Student: The target is an SseB protein N-terminal domain-containing protein from Erysipelotrichaceae bacterium.

Target sequence: MKKYTDSMDIRMDAKLDQLLSQRKAPLSEEGMNQVLRDLTMHLTGNTVFACAVYPKEEALSKIDIHAADIEKADVMQGNDNEKYFPVYTDIDHLKKAKPVLKIGEFIYLMDKQDILDFLNSNEKVAAAVANPMEDDLLLYRMQLQNMIQIGRDSQKR

Starting nanobody: EVQLQESGGGLVQAGGSLRLSCAASGSLSSVNLVGWYRQAPGKQREVVAVISSAGLIEYVDSVKGRFTISRDNAKNTVYLQMNSLKPEDTAVYYCNVVLNYRTGEEEWGKGTLVTVSS

A model of the two together, with the target as the first chain:
Amino acid sequence: MKKYTDSMDIRMDAKLDQLLSQRKAPLSEEGMNQVLRDLTMHLTGNTVFACAVYPKEEALSKIDIHAADIEKADVMQGNDNEKYFPVYTDIDHLKKAKPVLKIGEFIYLMDKQDILDFLNSNEKVAAAVANPMEDDLLLYRMQLQNMIQIGRDSQKR
Amino acid sequence: EVQLQESGGGLVQAGGSLRLSCAASGSLSSVNLVGWYRQAPGKQREVVAVISSAGLIEYVDSVKGRFTISRDNAKNTVYLQMNSLKPEDTAVYYCNVVLNYRTGEEEWGKGTLVTVSS
């Protein structure tokens, strides 16, 4: 995963944004099922999320880190008493939710494998949640694994 | 359009408890965010507790451990259980729903007064 800097040009995923918006719209059951299929298929691609984490001190000079280089992250509480790792579809969503980063907290760009590795290193965290309090897209370990596998199979073809 | 009606406010002594209810005229399962806000005299309205469509919860620090937000989707109702009440909790409490965070479409209740006496 790469450290985000303000000099980086990160394009908004307009299709993902549209699908997330449609997922919240009043749709028929059939219409909603189609949006969820299209969303899942889109997420099998090269999707990157902005994440705020606390890297270990020895990793602070690195631009590229792994889940093992993360000391902790601020997680959210669910009404099911589970914890959720916040991830964001772009920098603007992250900055809206965290306008000021805490001391030792930095933004990293995480793909699905990076998120899965973080969840597997933090067993008390039930899932990631994309754009929490807004789109509220839950990403569980098994869903991430399946989307990663589908993406790999599509690239071989 | 969703209409909101709060109930359960009143006068209570410090250390007491109240349960606020917010009944919605429509389904809450599709809304982005449901929450409780409060406004004390001469102060700005502030967030107290919110619950998202996925069930993510946040509280203002001053109420953590004392207040609990919950919802009953079958009844289209959201609750605020307020325990260990303090005089500083005195305010008008408002229910709010964010129907669409992308447009800012939201609805507010009329409010219910909570008075905590010392």

Tutor: All structures and binding effects here are predictions, not measurements.

Student: Numbering each chain sequentially, what do the binder substitutions N32T, G55S and L56W do?

Tutor: The variant is predicted to bind far worse, so the starting design remains the baseline. L56, in CDR2, originally nestles among target residues M76, Y84, V129, P132 and M133. Tryptophan may not fit this largely hydrophobic patch, but the variant has no reliable pose to confirm that.

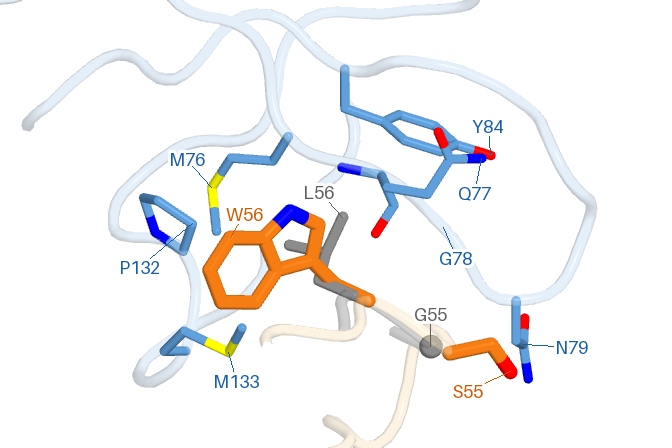
L56W and G55S overlaid on the baseline pose near target M76, N79 and Y84, with old side chains gray, new ones orange and target residues blue. The close-ups each come from a single predicted structure, whose polar contacts are dashed; the text goes by what most predictions agree on, which may be fewer bonds.

Student: What about L33Q, L56P and I57V?

Tutor: They are expected to hurt greatly, and the binder cannot be placed with confidence. In the baseline, L33 touches target M133, while the backbones of G55 and I57 hydrogen-bond to those of target N79 and Q77. A proline between them could distort that pairing.

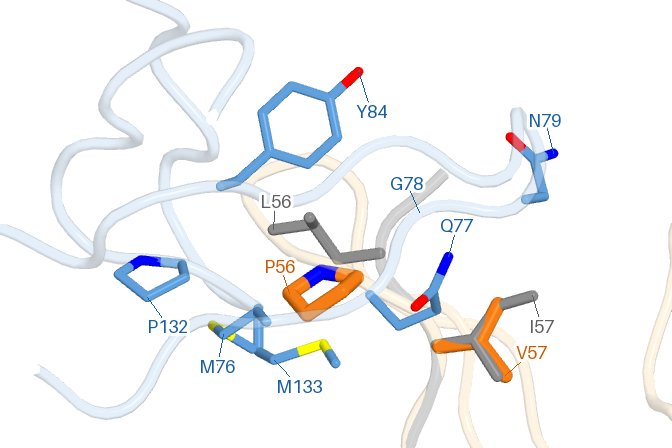
L56P and I57V overlaid on the baseline pose near target M76, Q77 and N79.

Student: And S52G with A54Q?

Tutor: This is expected to be a weaker binder. Both CDR2 positions lose hydrogen bonds to target D136, and glycine only grazes target M133, where serine packed. Losing the serine hydroxyl is a plausible cost.

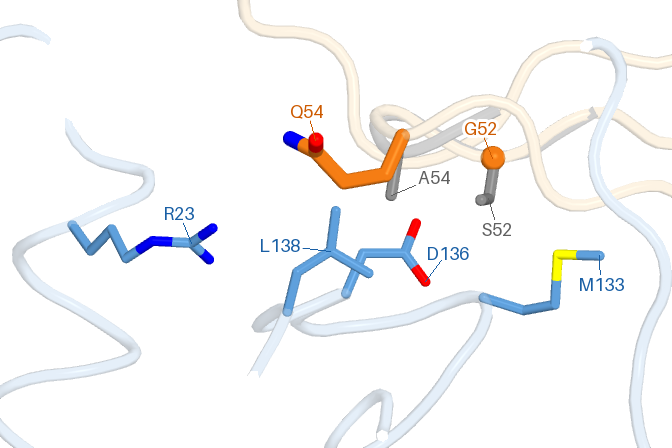
A54Q and S52G beside target M133, D136 and L138.

Student: How do N32G and S53Y fare?

Tutor: The design is predicted to bind worse. N32, in CDR1, has little contact to lose, but the S53 side chain hydrogen-bonds to target K24 and D136. Tyrosine keeps only the backbone bond to D136, suggesting that serine's short reach suits this spot.

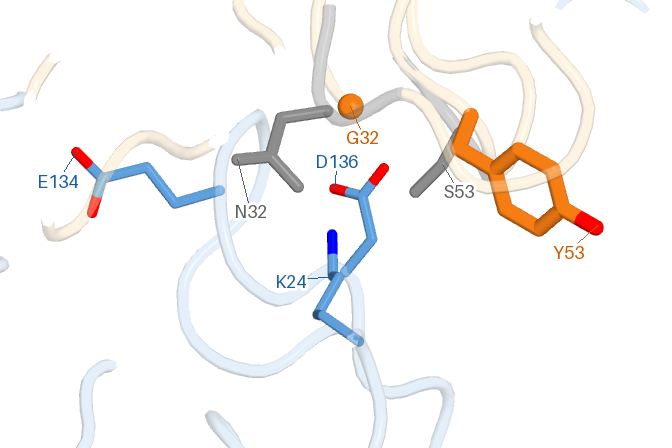
S53Y and N32G near target K24, E134 and D136.

Student: What happens with N32D and E58F?

Tutor: The pair is expected to hurt. D32 gains a salt bridge to target K24, but F58 gives up most of glutamate's packing against target M76 and M133. Binder L56 also loses target P132 and M133, and these losses seem to outweigh the new charge pair.

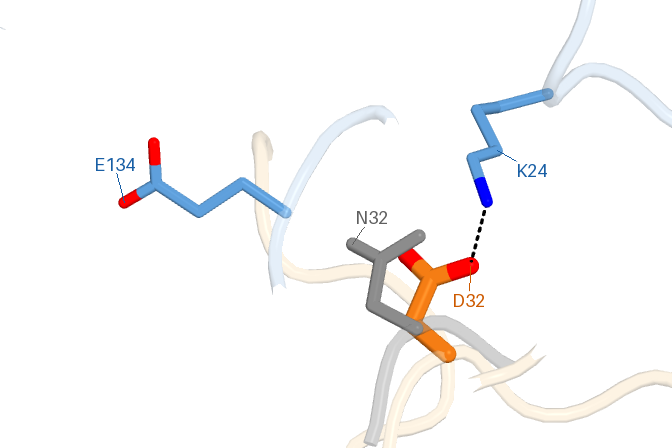
N32D with target K24 and E134.

Student: And G55S, L56F and I57F together?

Tutor: Predicted binding is far worse, with no trustworthy pose. This stretch normally supplies both hydrophobic packing and the backbone bonds to target Q77 and N79, and three larger residues may crowd it.

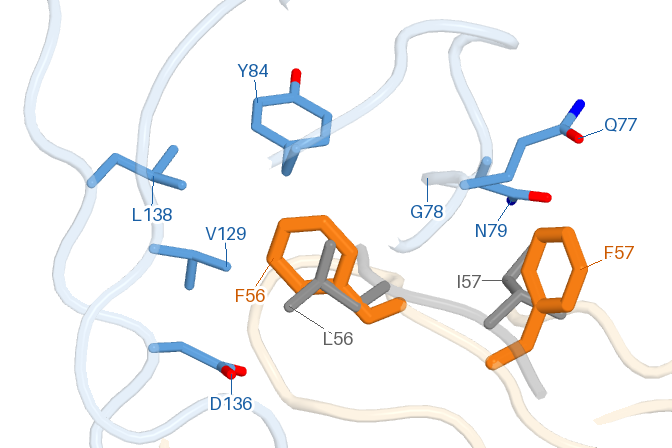
L56F and I57F near target Q77, N79, Y84 and V129.

Student: What does a round with V50L and L56R give?

Tutor: A much weaker binder is expected, and its placement is uncertain. V50 only brushes target M133 beforehand, so suspicion falls on putting a charged arginine into leucine's hydrophobic patch.

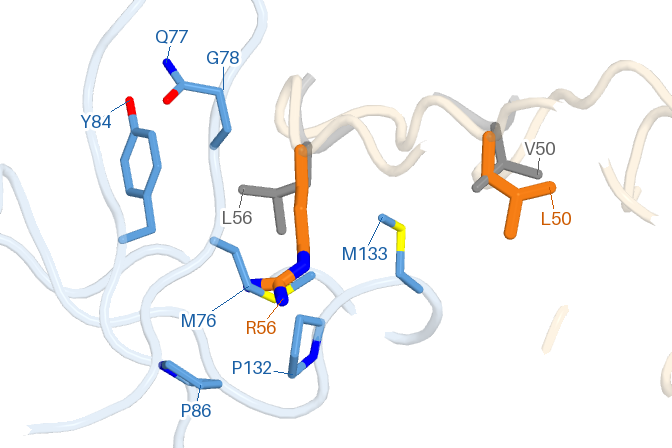
L56R and V50L overlaid on the baseline pose near target M76, Y84 and M133.

Student: How about N32T, A54Q and I57L?

Tutor: This design is predicted to bind better and becomes the baseline. T32 rests against target E134, which asparagine hardly reached. Q54 adds a hydrogen bond to the backbone of target D136. L57 keeps the backbone bond to target Q77 and extends its packing to G78, although binder E58 loses target M76. Any of these gains could contribute.

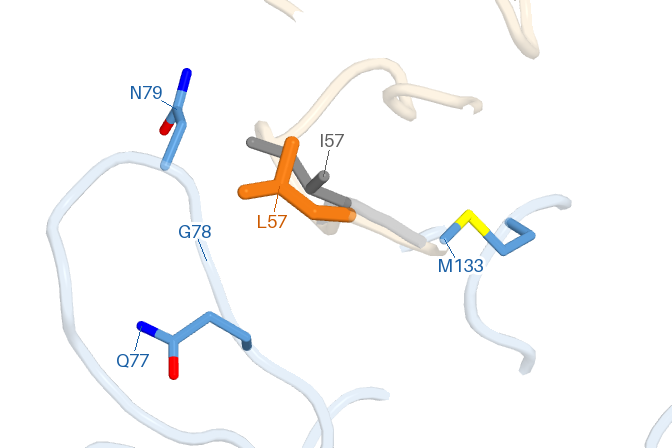
I57L beside target Q77, G78 and N79.

Student: From there, what do L28I, L33V and Y101T do?

Tutor: Predicted binding is about the same, so the baseline stays. Position 28 has no lasting target contact either way, and valine at 33 still meets target M133. In CDR3, T101 keeps target E134 but drops tyrosine's packing and hydrogen bond with D135, which may therefore be dispensable.

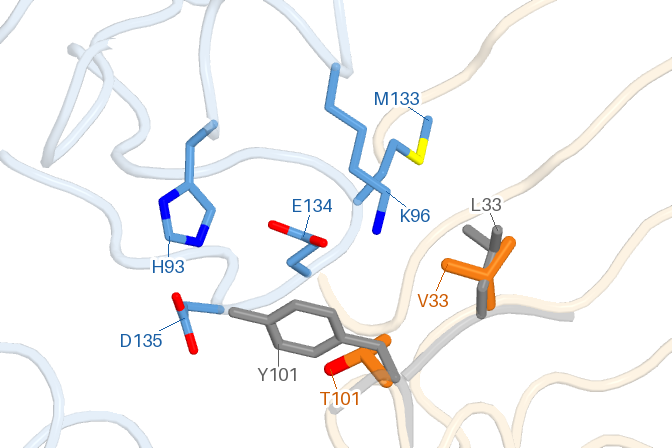
Y101T and L33V near target M133, E134 and D135.

Student: And Q54N with G55N?

Tutor: They are expected to hurt. N54 gains a hydrogen bond to target D136, and N55 leans on target N79. However, binder I51 loses N79, S53 loses its backbone bond to D136, and L56 loses target M76. The new contacts appear to come at their neighbors' expense.

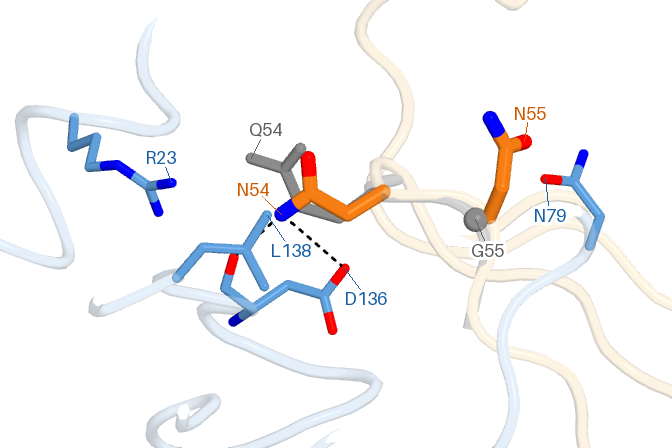
Q54N and G55N beside target N79, D136 and L138.

Student: What of L56V and Y101S?

Tutor: The variant is predicted to bind far worse, and no dependable pose emerges. Since position 101 appears to tolerate the small threonine, the likelier problem is that valine is too short to fill leucine's place.

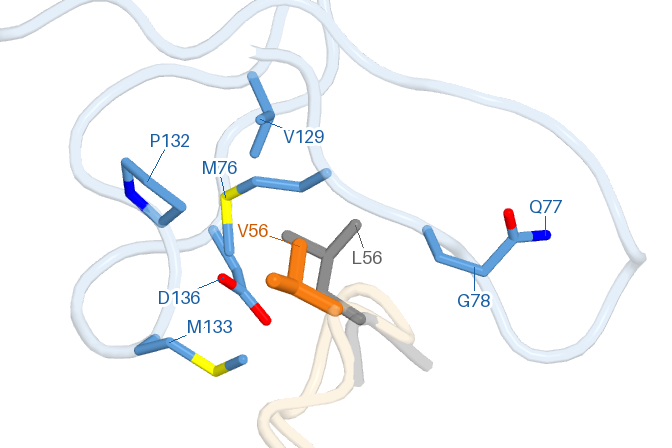
L56V overlaid on the baseline pose near target M76, V129 and P132.

Student: How does G55S with Y101K compare?

Tutor: It is expected to be a far weaker binder. S55 keeps the backbone bond to target N79 and packs against it, while binder I51 loses that contact, as it did with N55. K101 touches target E134 but loses D135 and forms no salt bridge. These modest shifts do not fully explain so large a drop.

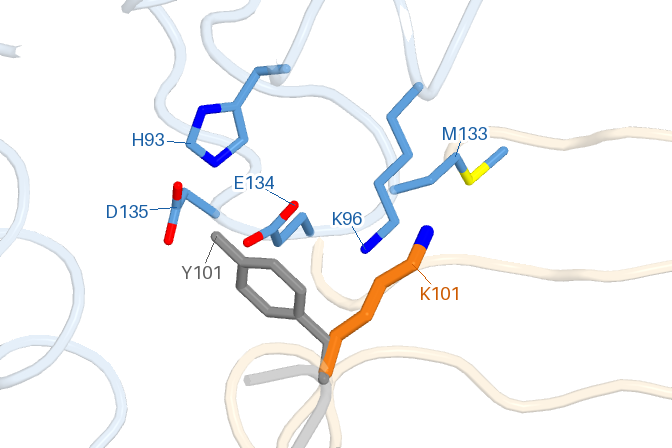
Y101K near target K96, E134 and D135.

Student: And T32V with Q54Y?

Tutor: This pair is predicted to bind worse. V32 still contacts target E134. Y54 gains hydrogen bonds to target Y84 and Y140 but loses glutamine's bond to the D136 backbone, and binder I51 loses target N79. The extra bonds apparently do not compensate.

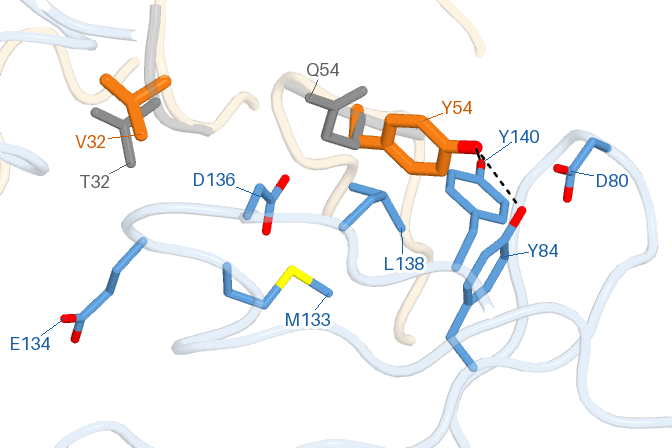
Q54Y and T32V near target Y84, E134, D136 and Y140.

Student: What comes of Q54W and L56Y?

Tutor: They are expected to hurt severely, leaving no credible pose. Tryptophan replaces the side chain that bonds to the backbone of target D136, and tyrosine may fit poorly at 56, like the other aromatics.

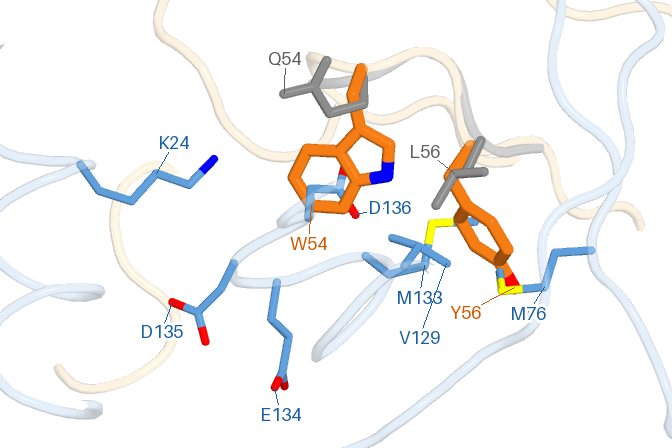
L56Y and Q54W overlaid on the baseline pose near target M76, V129 and D136.

Student: What about S53T, Y101N and R102P?

Tutor: The design is predicted to bind much worse. Replacing R102 removes salt bridges to target D17 and D135 and packing against S21. Position 101 also disengages, and T53 keeps only its backbone bond to target D136. New contacts, including binder N100 with target K24, seem a poor exchange.

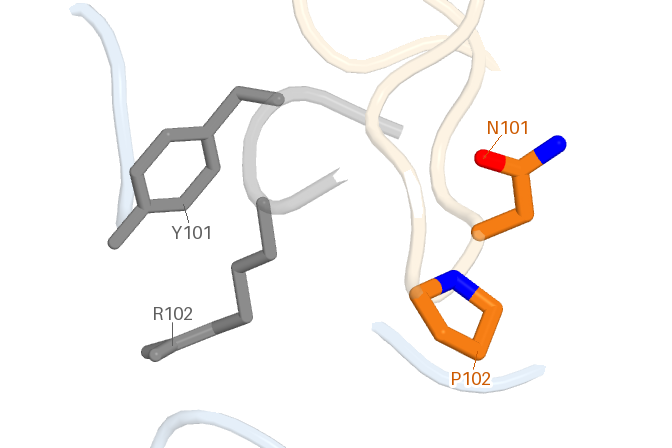
R102P and Y101N, with the baseline binder overlaid on the new pose.

Student: And L99W with Y101T?

Tutor: These are expected to help, and both enter the baseline. Neither leucine nor tryptophan at 99 steadily touches the target, and T101 keeps only target E134. Elsewhere, binder L57 and E58 gain packing against target Q77 and M76 respectively, while binder V50 loses target M133. The benefit may be indirect.

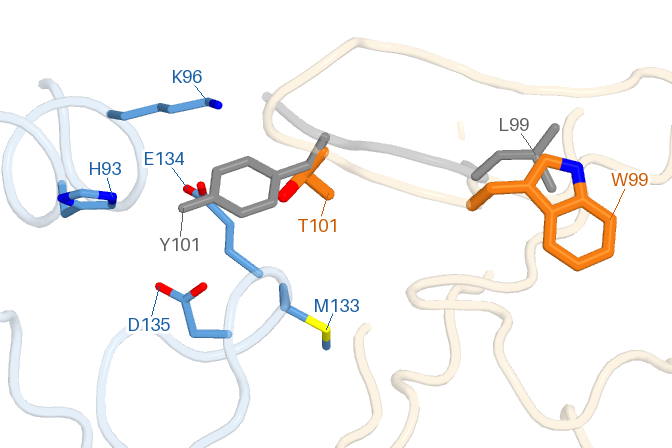
Y101T and L99W with target M133, E134 and D135.

Student: What do V31A and L33V do?

Tutor: The result is expected to be a stronger binder, so both are kept. Position 31 makes no steady contact before or after, and V33 preserves the packing against target M133. Binder V50 regains M133 as L56 loses it, so the contacts offer no clear explanation.

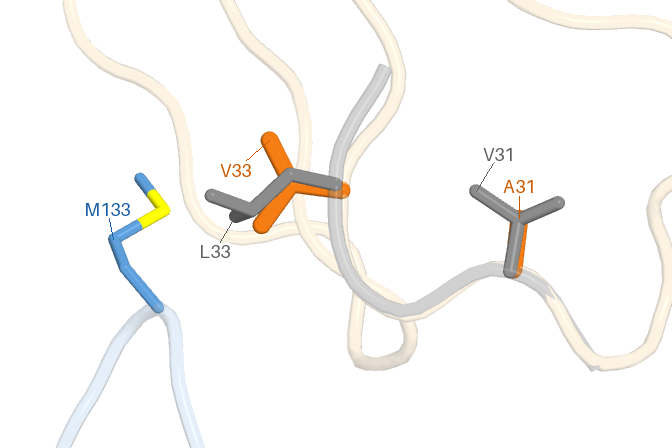
L33V and V31A with target M133.

Student: Which design is best overall?

Tutor: That one, which is predicted to bind far better than the start. It carries V31A, N32T, L33V, A54Q, I57L, L99W and Y101T.

Final sequence: EVQLQESGGGLVQAGGSLRLSCAASGSLSSATVVGWYRQAPGKQREVVAVISSQGLLEYVDSVKGRFTISRDNAKNTVYLQMNSLKPEDTAVYYCNVVWNTRTGEEEWGKGTLVTVSS

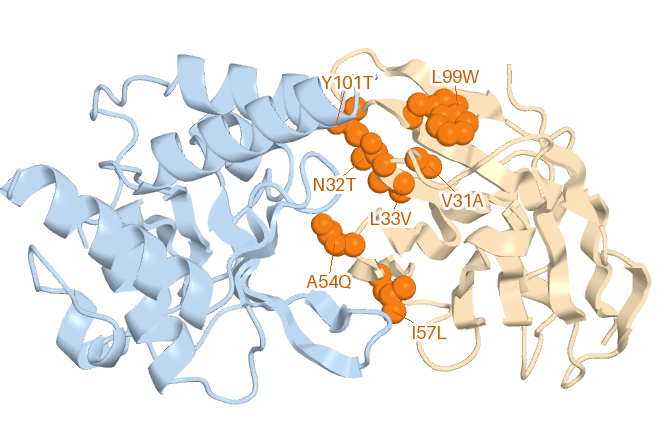
The final complex, with the target pale blue, the binder pale orange and side chains that differ from the start as orange spheres.

Student: So what does this target want from a binder?

Tutor: The predictions favor an interface built on CDR2. Leucine at 56 fits against target M76, Y84, V129 and P132, flanked by G55 and L57, whose backbones pair with target N79 and Q77. Small serines at 52 and 53 and glutamine at 54 hydrogen-bond to target D136. Around them, binder V33, V50 and E58 cover target M133, threonines at 32 and 101 meet target E134, and the positive R102 pairs with target D17 and D135.

Substitutions always come in groups here, so individual roles are inferred. Still, every round that replaces L56, whether with an aromatic, arginine, proline or valine, is predicted to bind far worse. The predictions also argue against adding a side chain at 55, replacing either serine, putting aromatics at 54 or 58, and removing the arginine at 102.